A binder for this site on the CHP02436-containing protein from Cyanobacteriota faces a mixed chemical surface. The site is largely helical, and its nonpolar side chains lie among lysines, glutamates, glutamines and an arginine. Covering the nonpolar groups is favorable, but polar neighbors that lose their water in the process need new partners.

Target sequence: MNQQQHITDRTFNFAVRIVNLCKILDEKPGVGRVLYKQLIRSGTSIGANVEESQSAQSKADFVSKLQIALKEAKETKYWLRILVTTSIVEEHKLLPLITENEEIIKVLAAIVVKTKQNQSS

The starting design is a 64-residue minibinder with two helices: EEEELEEELFELYEKFAEQAVDAVFARAARNGISPDDPSVFRAILAAVNAVIERVDAIRAEKRQ

Here is the predicted structure of the unmutated complex.
Amino acid sequence: MNQQQHITDRTFNFAVRIVNLCKILDEKPGVGRVLYKQLIRSGTSIGANVEESQSAQSKADFVSKLQIALKEAKETKYWLRILVTTSIVEEHKLLPLITENEEIIKVLAAIVVKTKQNQSS
Amino acid sequence: EEEELEEELFELYEKFAEQAVDAVFARAARNGISPDDPSVFRAILAAVNAVIERVDAIRAEKRQ
């Protein structure tokens, strides 16, 4: 319950926070209403792929699922940066989410790199 | 200053993460568990999260 499910809980909670942000973006007419559709897809796909990695059939499949999650996390960072840079959302409101996004990227990258380096023979 | 600290912490993170993943695979081998077993993947995820907590504690200690 504790350590072995921590990253899956983090990426799930991150997805919930992304959905809540997107609900706010959807409330107002304008560019934010259009942009959130990209953000919600990428931001929720991270946790979905991490969840699928737990039942991977091989090390290659495990790495593949996490590489997808990593790609989605980087895309999510891109959308969040656009929202801040264009002032659609105030930076201080997004900073906690951007910080967590960065941590998730670091965790996923480390797993992918080291698991690929560990070749079972 | 703070950028240099974060760079040092990132290097520690990489080192600790490498050690943690290696330890998971070594333990699986000792117990006769296939490296393709889903329990190994779950252990890797948990071990890396523990590394992040360890690095966060070091960050907090150095910033105090």

All structures and outcomes described here come from a predictive model, and none has been tested experimentally. Substitutions are always in the binder, and each variant is built on and compared with the baseline, the best design up to that point.

## Variant 1: L45->K

With L45->K in helix 2, predicted affinity falls. A nonpolar side chain becomes a positive one, but neither this variant nor the starting design docks reliably in the model, so contacts cannot explain the result. The starting design remains the baseline.

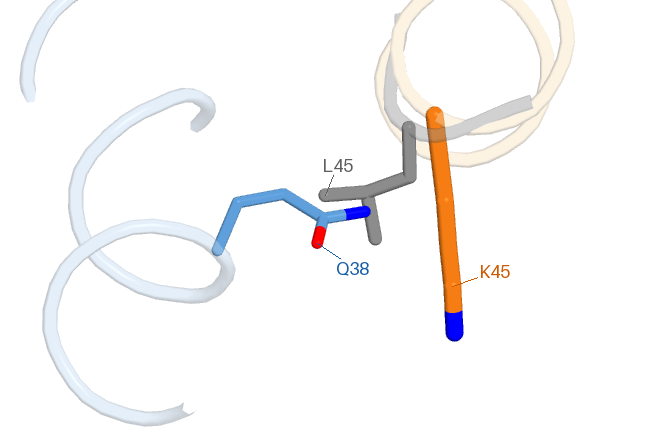
L45->K near target Q38, with the old binder overlaid on the new pose; the old side chain is gray, the new one orange and the target blue. The close-ups each come from a single predicted structure, whose polar contacts are dashed; the discussion ignores those that don't recur across predictions.

## Variant 2: V21->Y

V21->Y in helix 1 gives a poorer predicted binder and is not kept. Tyrosine is much larger than valine, but with the binder's placement unresolved, the ring has no identifiable partner.

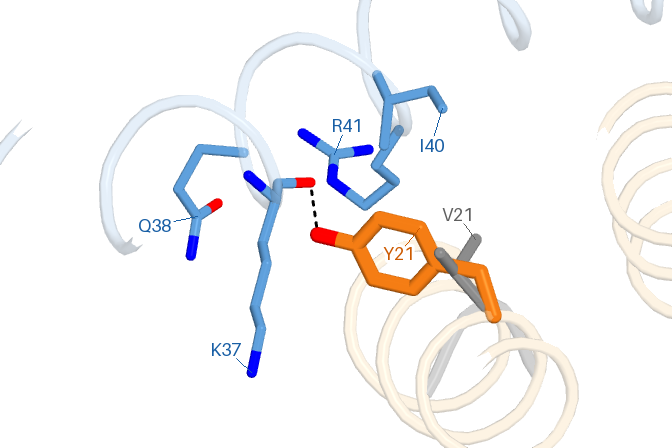
V21->Y with target K37, Q38, I40 and R41, the old binder overlaid on the new pose.

## Variant 3: A17->E, D36->V, P38->Q

Combining A17->E in helix 1, D36->V in the loop and P38->Q in helix 2 lowers predicted affinity. The set relocates a negative charge and removes a rigid proline. The binding mode stays uncertain, no single substitution can be blamed, and all are dropped.

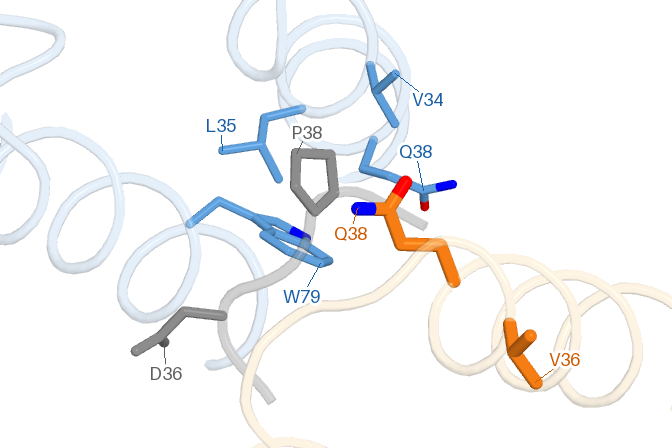
D36->V and P38->Q with target V34, L35, Q38 and W79, the old binder overlaid on the new pose.

## Variant 4: D36->W, L45->W, V48->I

A variant carrying D36->W in the loop with L45->W and V48->I in helix 2 is less likely to bind, by the model. The added hydrophobic bulk yields no dependable interface to interpret, and the baseline stands.

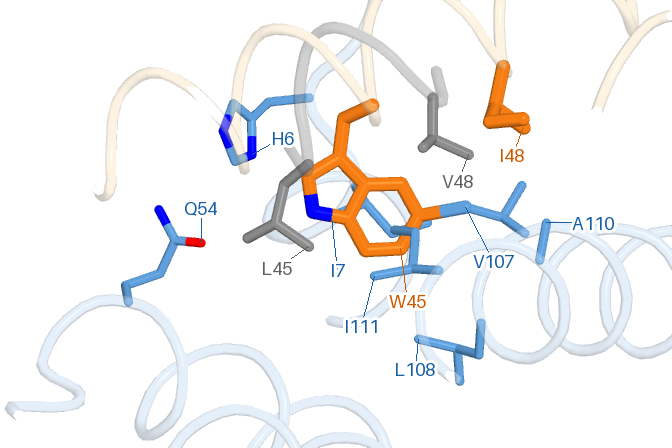
L45->W and V48->I with target H6, I7, Q54, V107 and I111.

## Variant 5: A17->W

Predicted affinity is lower with A17->W in helix 1. An indole may be hard to accommodate in place of a methyl group, although there is no settled complex in which to check this. Alanine stays.

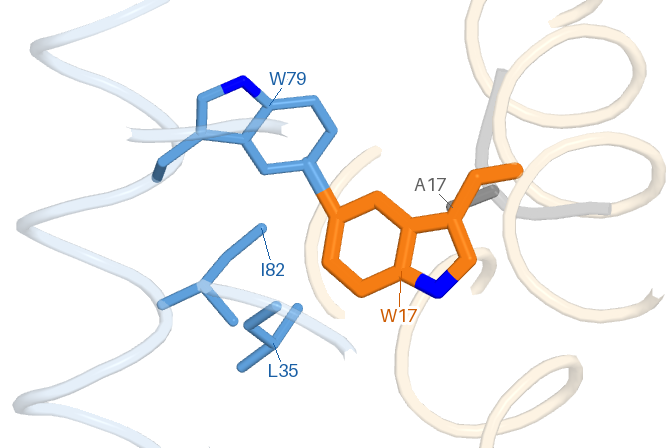
A17->W with target L35, W79 and I82, the old binder overlaid on the new pose.

## Variant 6: L45->Q

L45->Q in helix 2 makes a poorer predicted binder and is discarded. Together with the lysine result, this may reflect a cost of polarity here, but no reliable contacts support that inference.

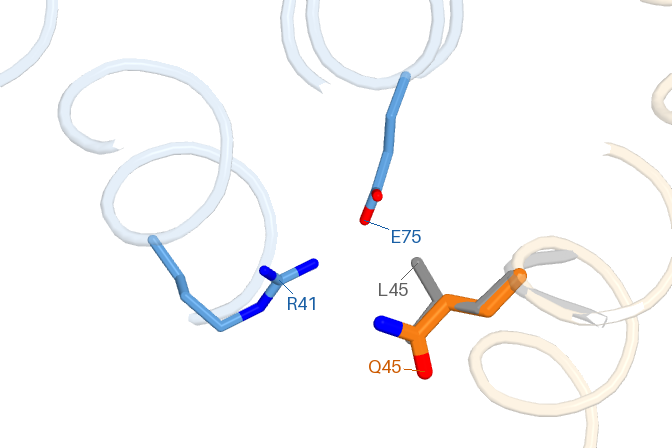
L45->Q with target R41 and E75, the old binder overlaid on the new pose.

## Variant 7: E6->Q

With E6->Q in helix 1, predicted affinity rises sharply. The binder now takes up a defined position, with its Q6 against target T99. Glutamine keeps the approximate shape of glutamate without the charge, so a plausible explanation is relief of repulsion from the nearby target E102 and E103. This variant becomes the baseline.

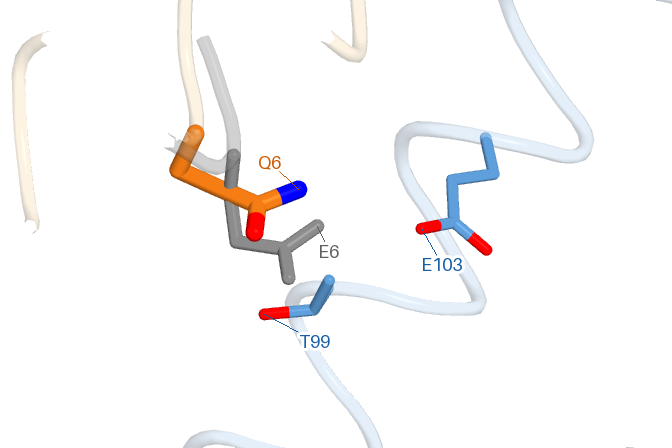
E6->Q with target T99 and E103, the old binder overlaid on the new pose.

## Variant 8: D56->E

D56->E in helix 2 gives a far better predicted binder and is carried forward. Both acids form a salt bridge with target R10, and the glutamate also approaches the like charge of target E103. Elsewhere, binder I52 gains contact with target Q5. The extra methylene may let the helix sit more comfortably, though these contacts hardly account for so large a gain.

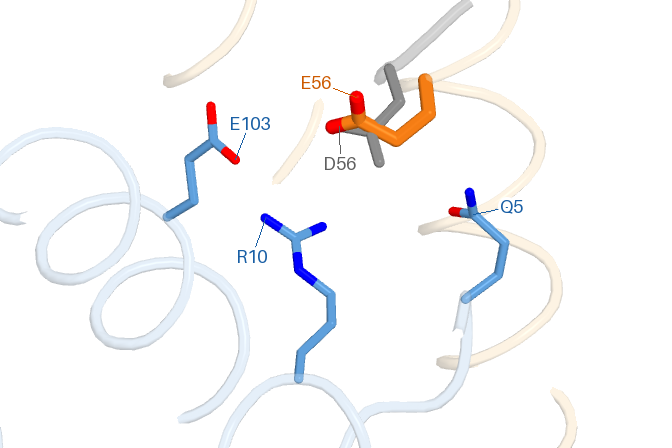
D56->E with target Q5, R10 and E103.

## Variant 9: Q6->N, E14->D, E53->D

When Q6->N and E14->D in helix 1 accompany E53->D in helix 2, predicted affinity falls steeply. In the baseline, binder Q6 touches target T99 and hydrogen-bonds to target E103, whereas asparagine holds no persistent contact. Binder position 14 goes from resting against target K106 to grazing it and A110. Position 53 trades contact with target Q5 for a marginal one with target Q4.

Binder E18 and P38 also part from target A110 and Q57, respectively, and binder N49 loses its hydrogen bond to target H6. Each substitution removes a methylene while preserving charge, which suggests that reach matters in at least one of these places. None is kept.

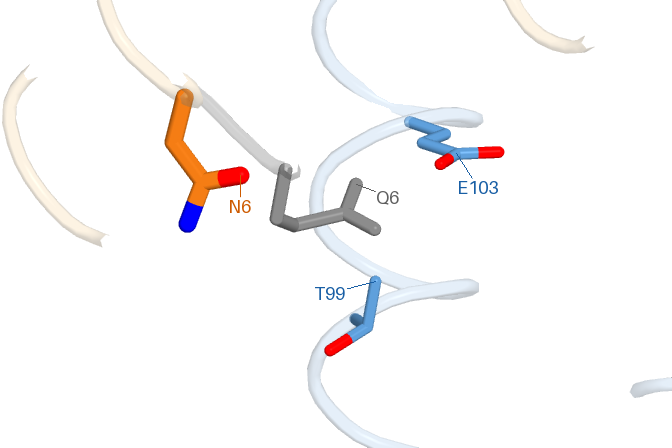
Q6->N with target T99 and E103.

## Variant 10: E1->S, F10->L, A17->T

E1->S at the N-terminus, with F10->L and A17->T in helix 1, raises predicted affinity. Position 1 has no lasting target contact before or after. Leucine at position 10 keeps the phenylalanine's contacts with target E102, E103 and K106 but not T99. Where binder A17 only brushes target A110, threonine fits against both V107 and A110.

Binder E14 also gains a salt bridge with target K106, and binder E53 a backbone hydrogen bond with target Q5. Better filling of the nonpolar patch is a reasonable explanation, but the substitutions are not tested separately. All three enter the baseline.

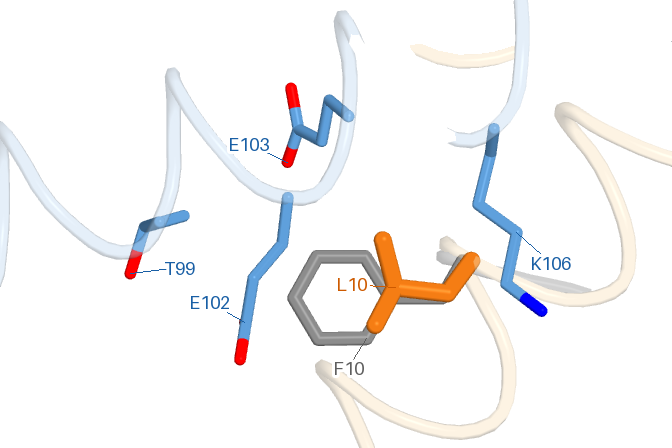
F10->L with target T99, E102, E103 and K106.

## Variant 11: I52->H

I52->H in helix 2 leaves predicted affinity about the same. Isoleucine lies against target Q5, I7 and R10, while histidine engages only R10, adding a hydrogen bond. Binder Y13 and V48 gain packing with target R10 and I7, respectively, and binder D36 pairs with target K59, but the backbone hydrogen bond of binder E53 is lost. The changes appear to cancel, and isoleucine is retained.

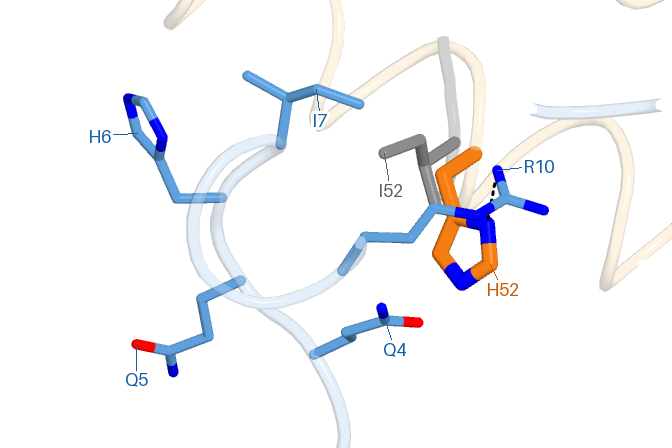
I52->H with target Q4, Q5, H6, I7 and R10.

## Variant 12: D22->Y, P35->Y, D36->A

With D22->Y in helix 1 and P35->Y and D36->A in the loop, the design is much less likely to bind, by the model. In the baseline, binder D22 forms a salt bridge with target K114 and a hydrogen bond to target N118. The loop makes only glancing contacts, through P35 to target Q119 and D36 to target Q57 and K59.

The variant no longer docks reliably and is set aside. Losing the polar partners of D22 is a plausible cause, but an altered loop could also contribute.

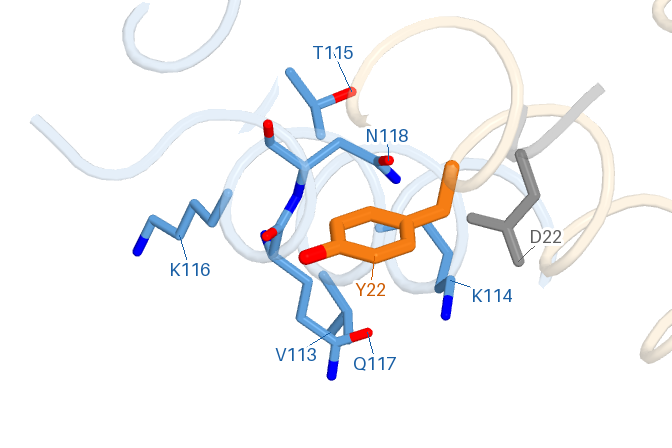
D22->Y near target K114, T115 and N118, the variant overlaid on the earlier design's pose.

## Variant 13: L45->P

Predicted affinity is essentially unchanged by L45->P in helix 2. Leucine touches target Q54 and F62, and proline keeps only Q54. Binder P38 and V48 lose target Q57 and V107, respectively, and binder R59 nears the like charge of target R10. In return, binder E14 adds packing against target K106, and binder D36 forms a salt bridge with target K59. Proline usually strains a helix, and the contacts do not clearly explain its tolerance here. The baseline keeps leucine.

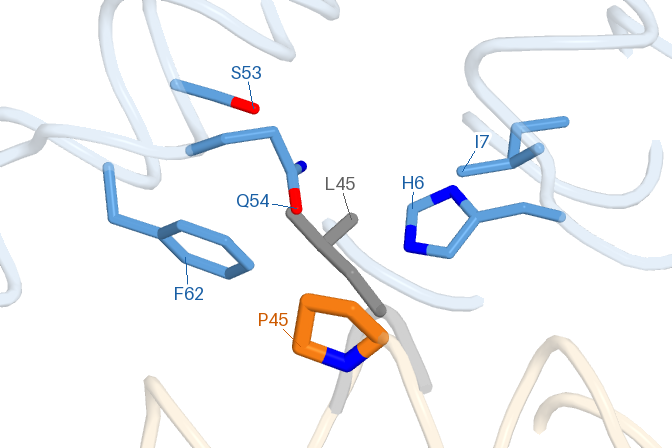
L45->P with target H6, I7, S53, Q54 and F62.

## Variant 14: E14->K, E18->Y, L45->E

Together, E14->K and E18->Y in helix 1 and L45->E in helix 2 produce a far poorer predicted binder. In the baseline, binder E14 pairs with target K106, E18 lies along target A110 and K114, and L45 meets target Q54 and F62. The variant has no well-defined placement and is not kept. A lysine facing target K106 and a carboxylate beside the ring of target F62 could both be costly, but the individual effects cannot be separated.

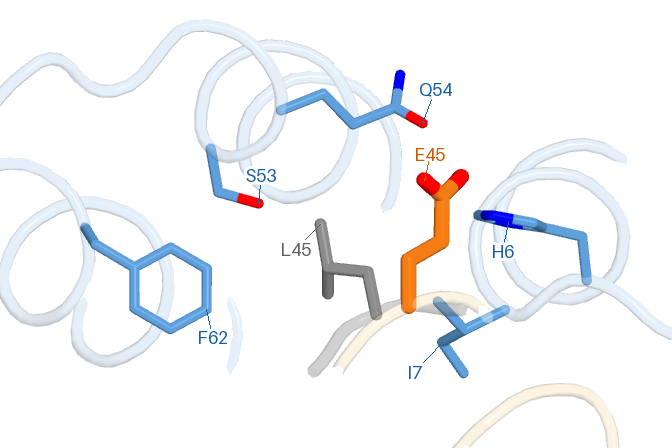
L45->E near target I7, Q54 and F62, the variant overlaid on the earlier design's pose.

## Variant 15: R27->E

R27->E in helix 1 makes no appreciable difference to predicted affinity. Neither side chain engages the target steadily, which probably explains why charge reversal is tolerated. The backbone hydrogen bond between binder E53 and target Q5 disappears without evident cost. The baseline is unchanged.

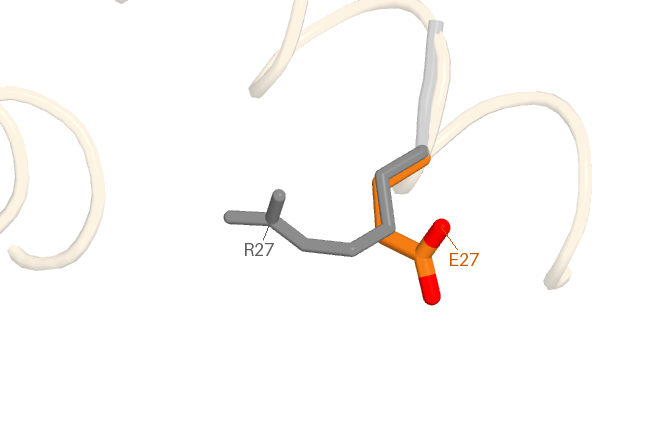
R27->E, with no target residue close enough to be drawn.

## Variant 16: F41->V

After F41->V in helix 2, the design is about as likely to bind as before, by the model. Phenylalanine spans target A56, S58, K59 and F62, while valine reaches only F62. Binder P38, I44 and V48 also lose target Q57, I111 and V107, respectively, and binder R59 approaches the positive target R10. A new salt bridge from binder D36 to target K59 may compensate in part, but the ring's broad contact seems dispensable. The substitution is not adopted.

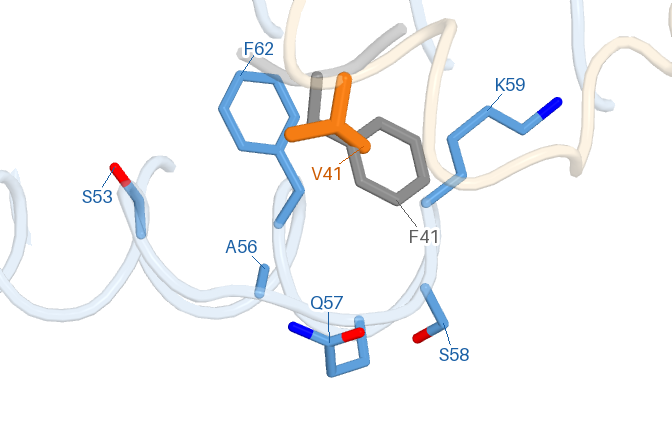
F41->V with target A56, Q57, S58, K59 and F62.

## Variant 17: E18->L

Predicted affinity holds level with E18->L in helix 1. Both side chains lie against target A110 and K114, suggesting that the carbon chain serves here and the charge is optional. Binder E14 and D22 add packing with target K106 and K114, respectively, and binder D36 pairs with target K59. Meanwhile, binder I44, V48 and E53 lose their respective links to target I111, V107 and Q5. Glutamate stays.

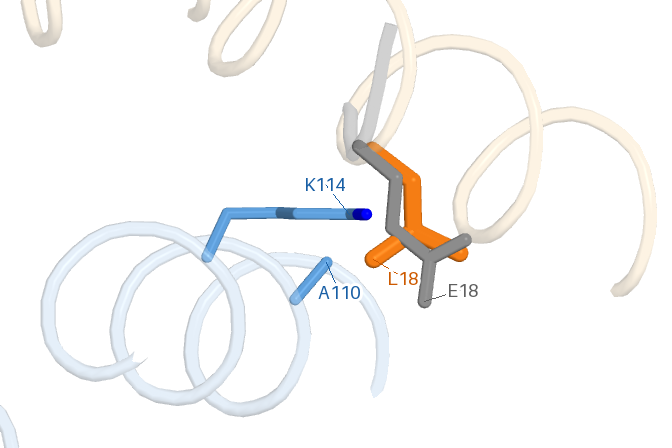
E18->L with target A110 and K114.

## Variant 18: I52->W

I52->W in helix 2 yields a comparable predicted binder. Tryptophan keeps target I7 and R10, leaves Q5 and extends to I104 and V107, while binder V48 gains target I7. However, binder Q6, Y13 and E53 lose their hydrogen bonds with target E103, R10 and Q5, respectively. Added nonpolar contact seems to be offset by lost polar contact, and the baseline stands.

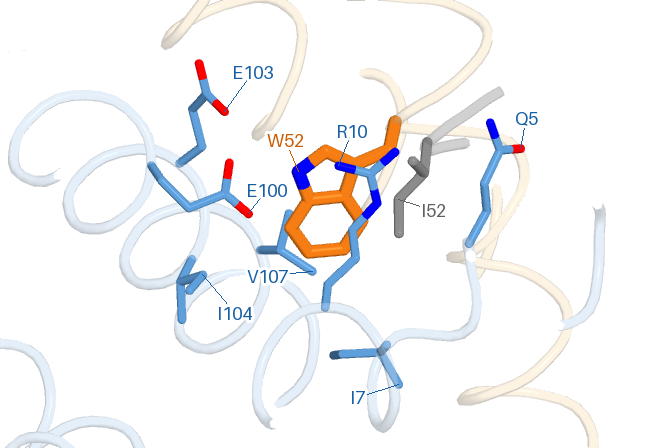
I52->W with target Q5, I7, R10, I104 and V107.

## Variant 19: V21->Y

When V21->Y in helix 1 is made on the present baseline, predicted affinity falls. Valine sits against target I111 and K114. Tyrosine keeps both, adds target T115, and hydrogen-bonds to T115, including its backbone, and to target N118. Binder T17 and V48 also gain target I111 and I7, respectively.

Against this, binder F25 loses target T115 and N118, and binder E18 loses target A110. The ring may win its contacts by displacing its neighbors, and a preference for a compact residue would also fit variant 2. Valine is retained.

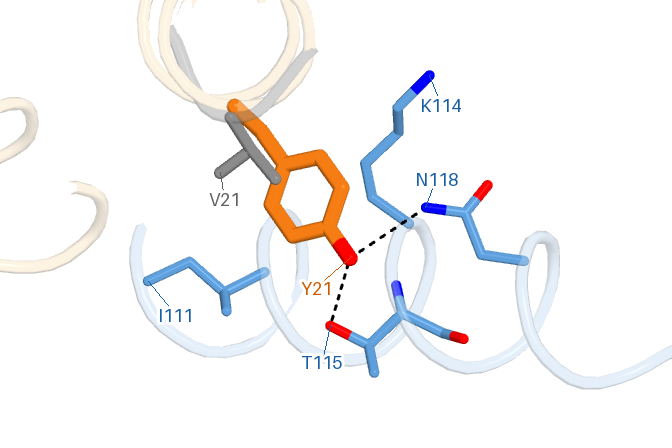
V21->Y with target I111, K114, T115 and N118.

## The resulting design

Variant 10 is the best design overall, with far higher predicted affinity than the start and a confidently modelled interface. It carries E1->S, E6->Q, F10->L, A17->T and D56->E.

Final sequence: SEEELQEELLELYEKFTEQAVDAVFARAARNGISPDDPSVFRAILAAVNAVIERVEAIRAEKRQ

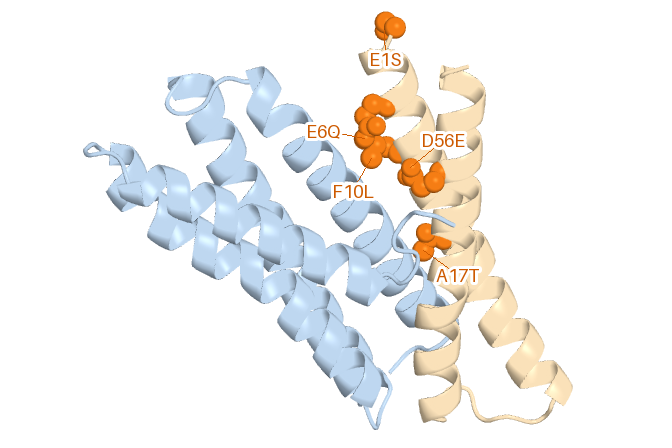
The final complex, with the target pale blue, the binder pale orange and side chains that differ from the start as orange spheres.

## What the target wants from a binder

The predictions favor a first helix that matches the target's progression from acidic to nonpolar to basic. At binder position 6, they favor neutral glutamine, long enough to reach target T99 and E103. Binder L10 and Y13 continue along this surface, with Y13 hydrogen-bonding to target R10. Compact side chains at binder 17 and 21 cover target V107, A110 and I111, and acids at binder 14 and 22 pair with target K106 and K114. Support for those acids, and for L10 and T17, comes only from combined substitutions.

On helix 2, nonpolar binder residues 41, 44, 45, 48 and 52 cover target F62, I111, V107 and I7. This face is more permissive, accepting valine at 41, proline at 45, and histidine or tryptophan at 52 with little predicted change. Glutamate is strongly favored over aspartate at binder 56, for uncertain reasons. In the final model it lacks the earlier salt bridge to target R10 and lies near target E103, which pairs with binder R59.

The predictions argue against an acid at binder position 6 and large aromatics at 17 or 21. More tentatively, they disfavor charged or polar residues at 45, shortened polar side chains across the interface, and removal of the acids at 14 and 22. Extra contacts bring no predicted benefit in these variants when they come at the expense of those made by neighboring residues.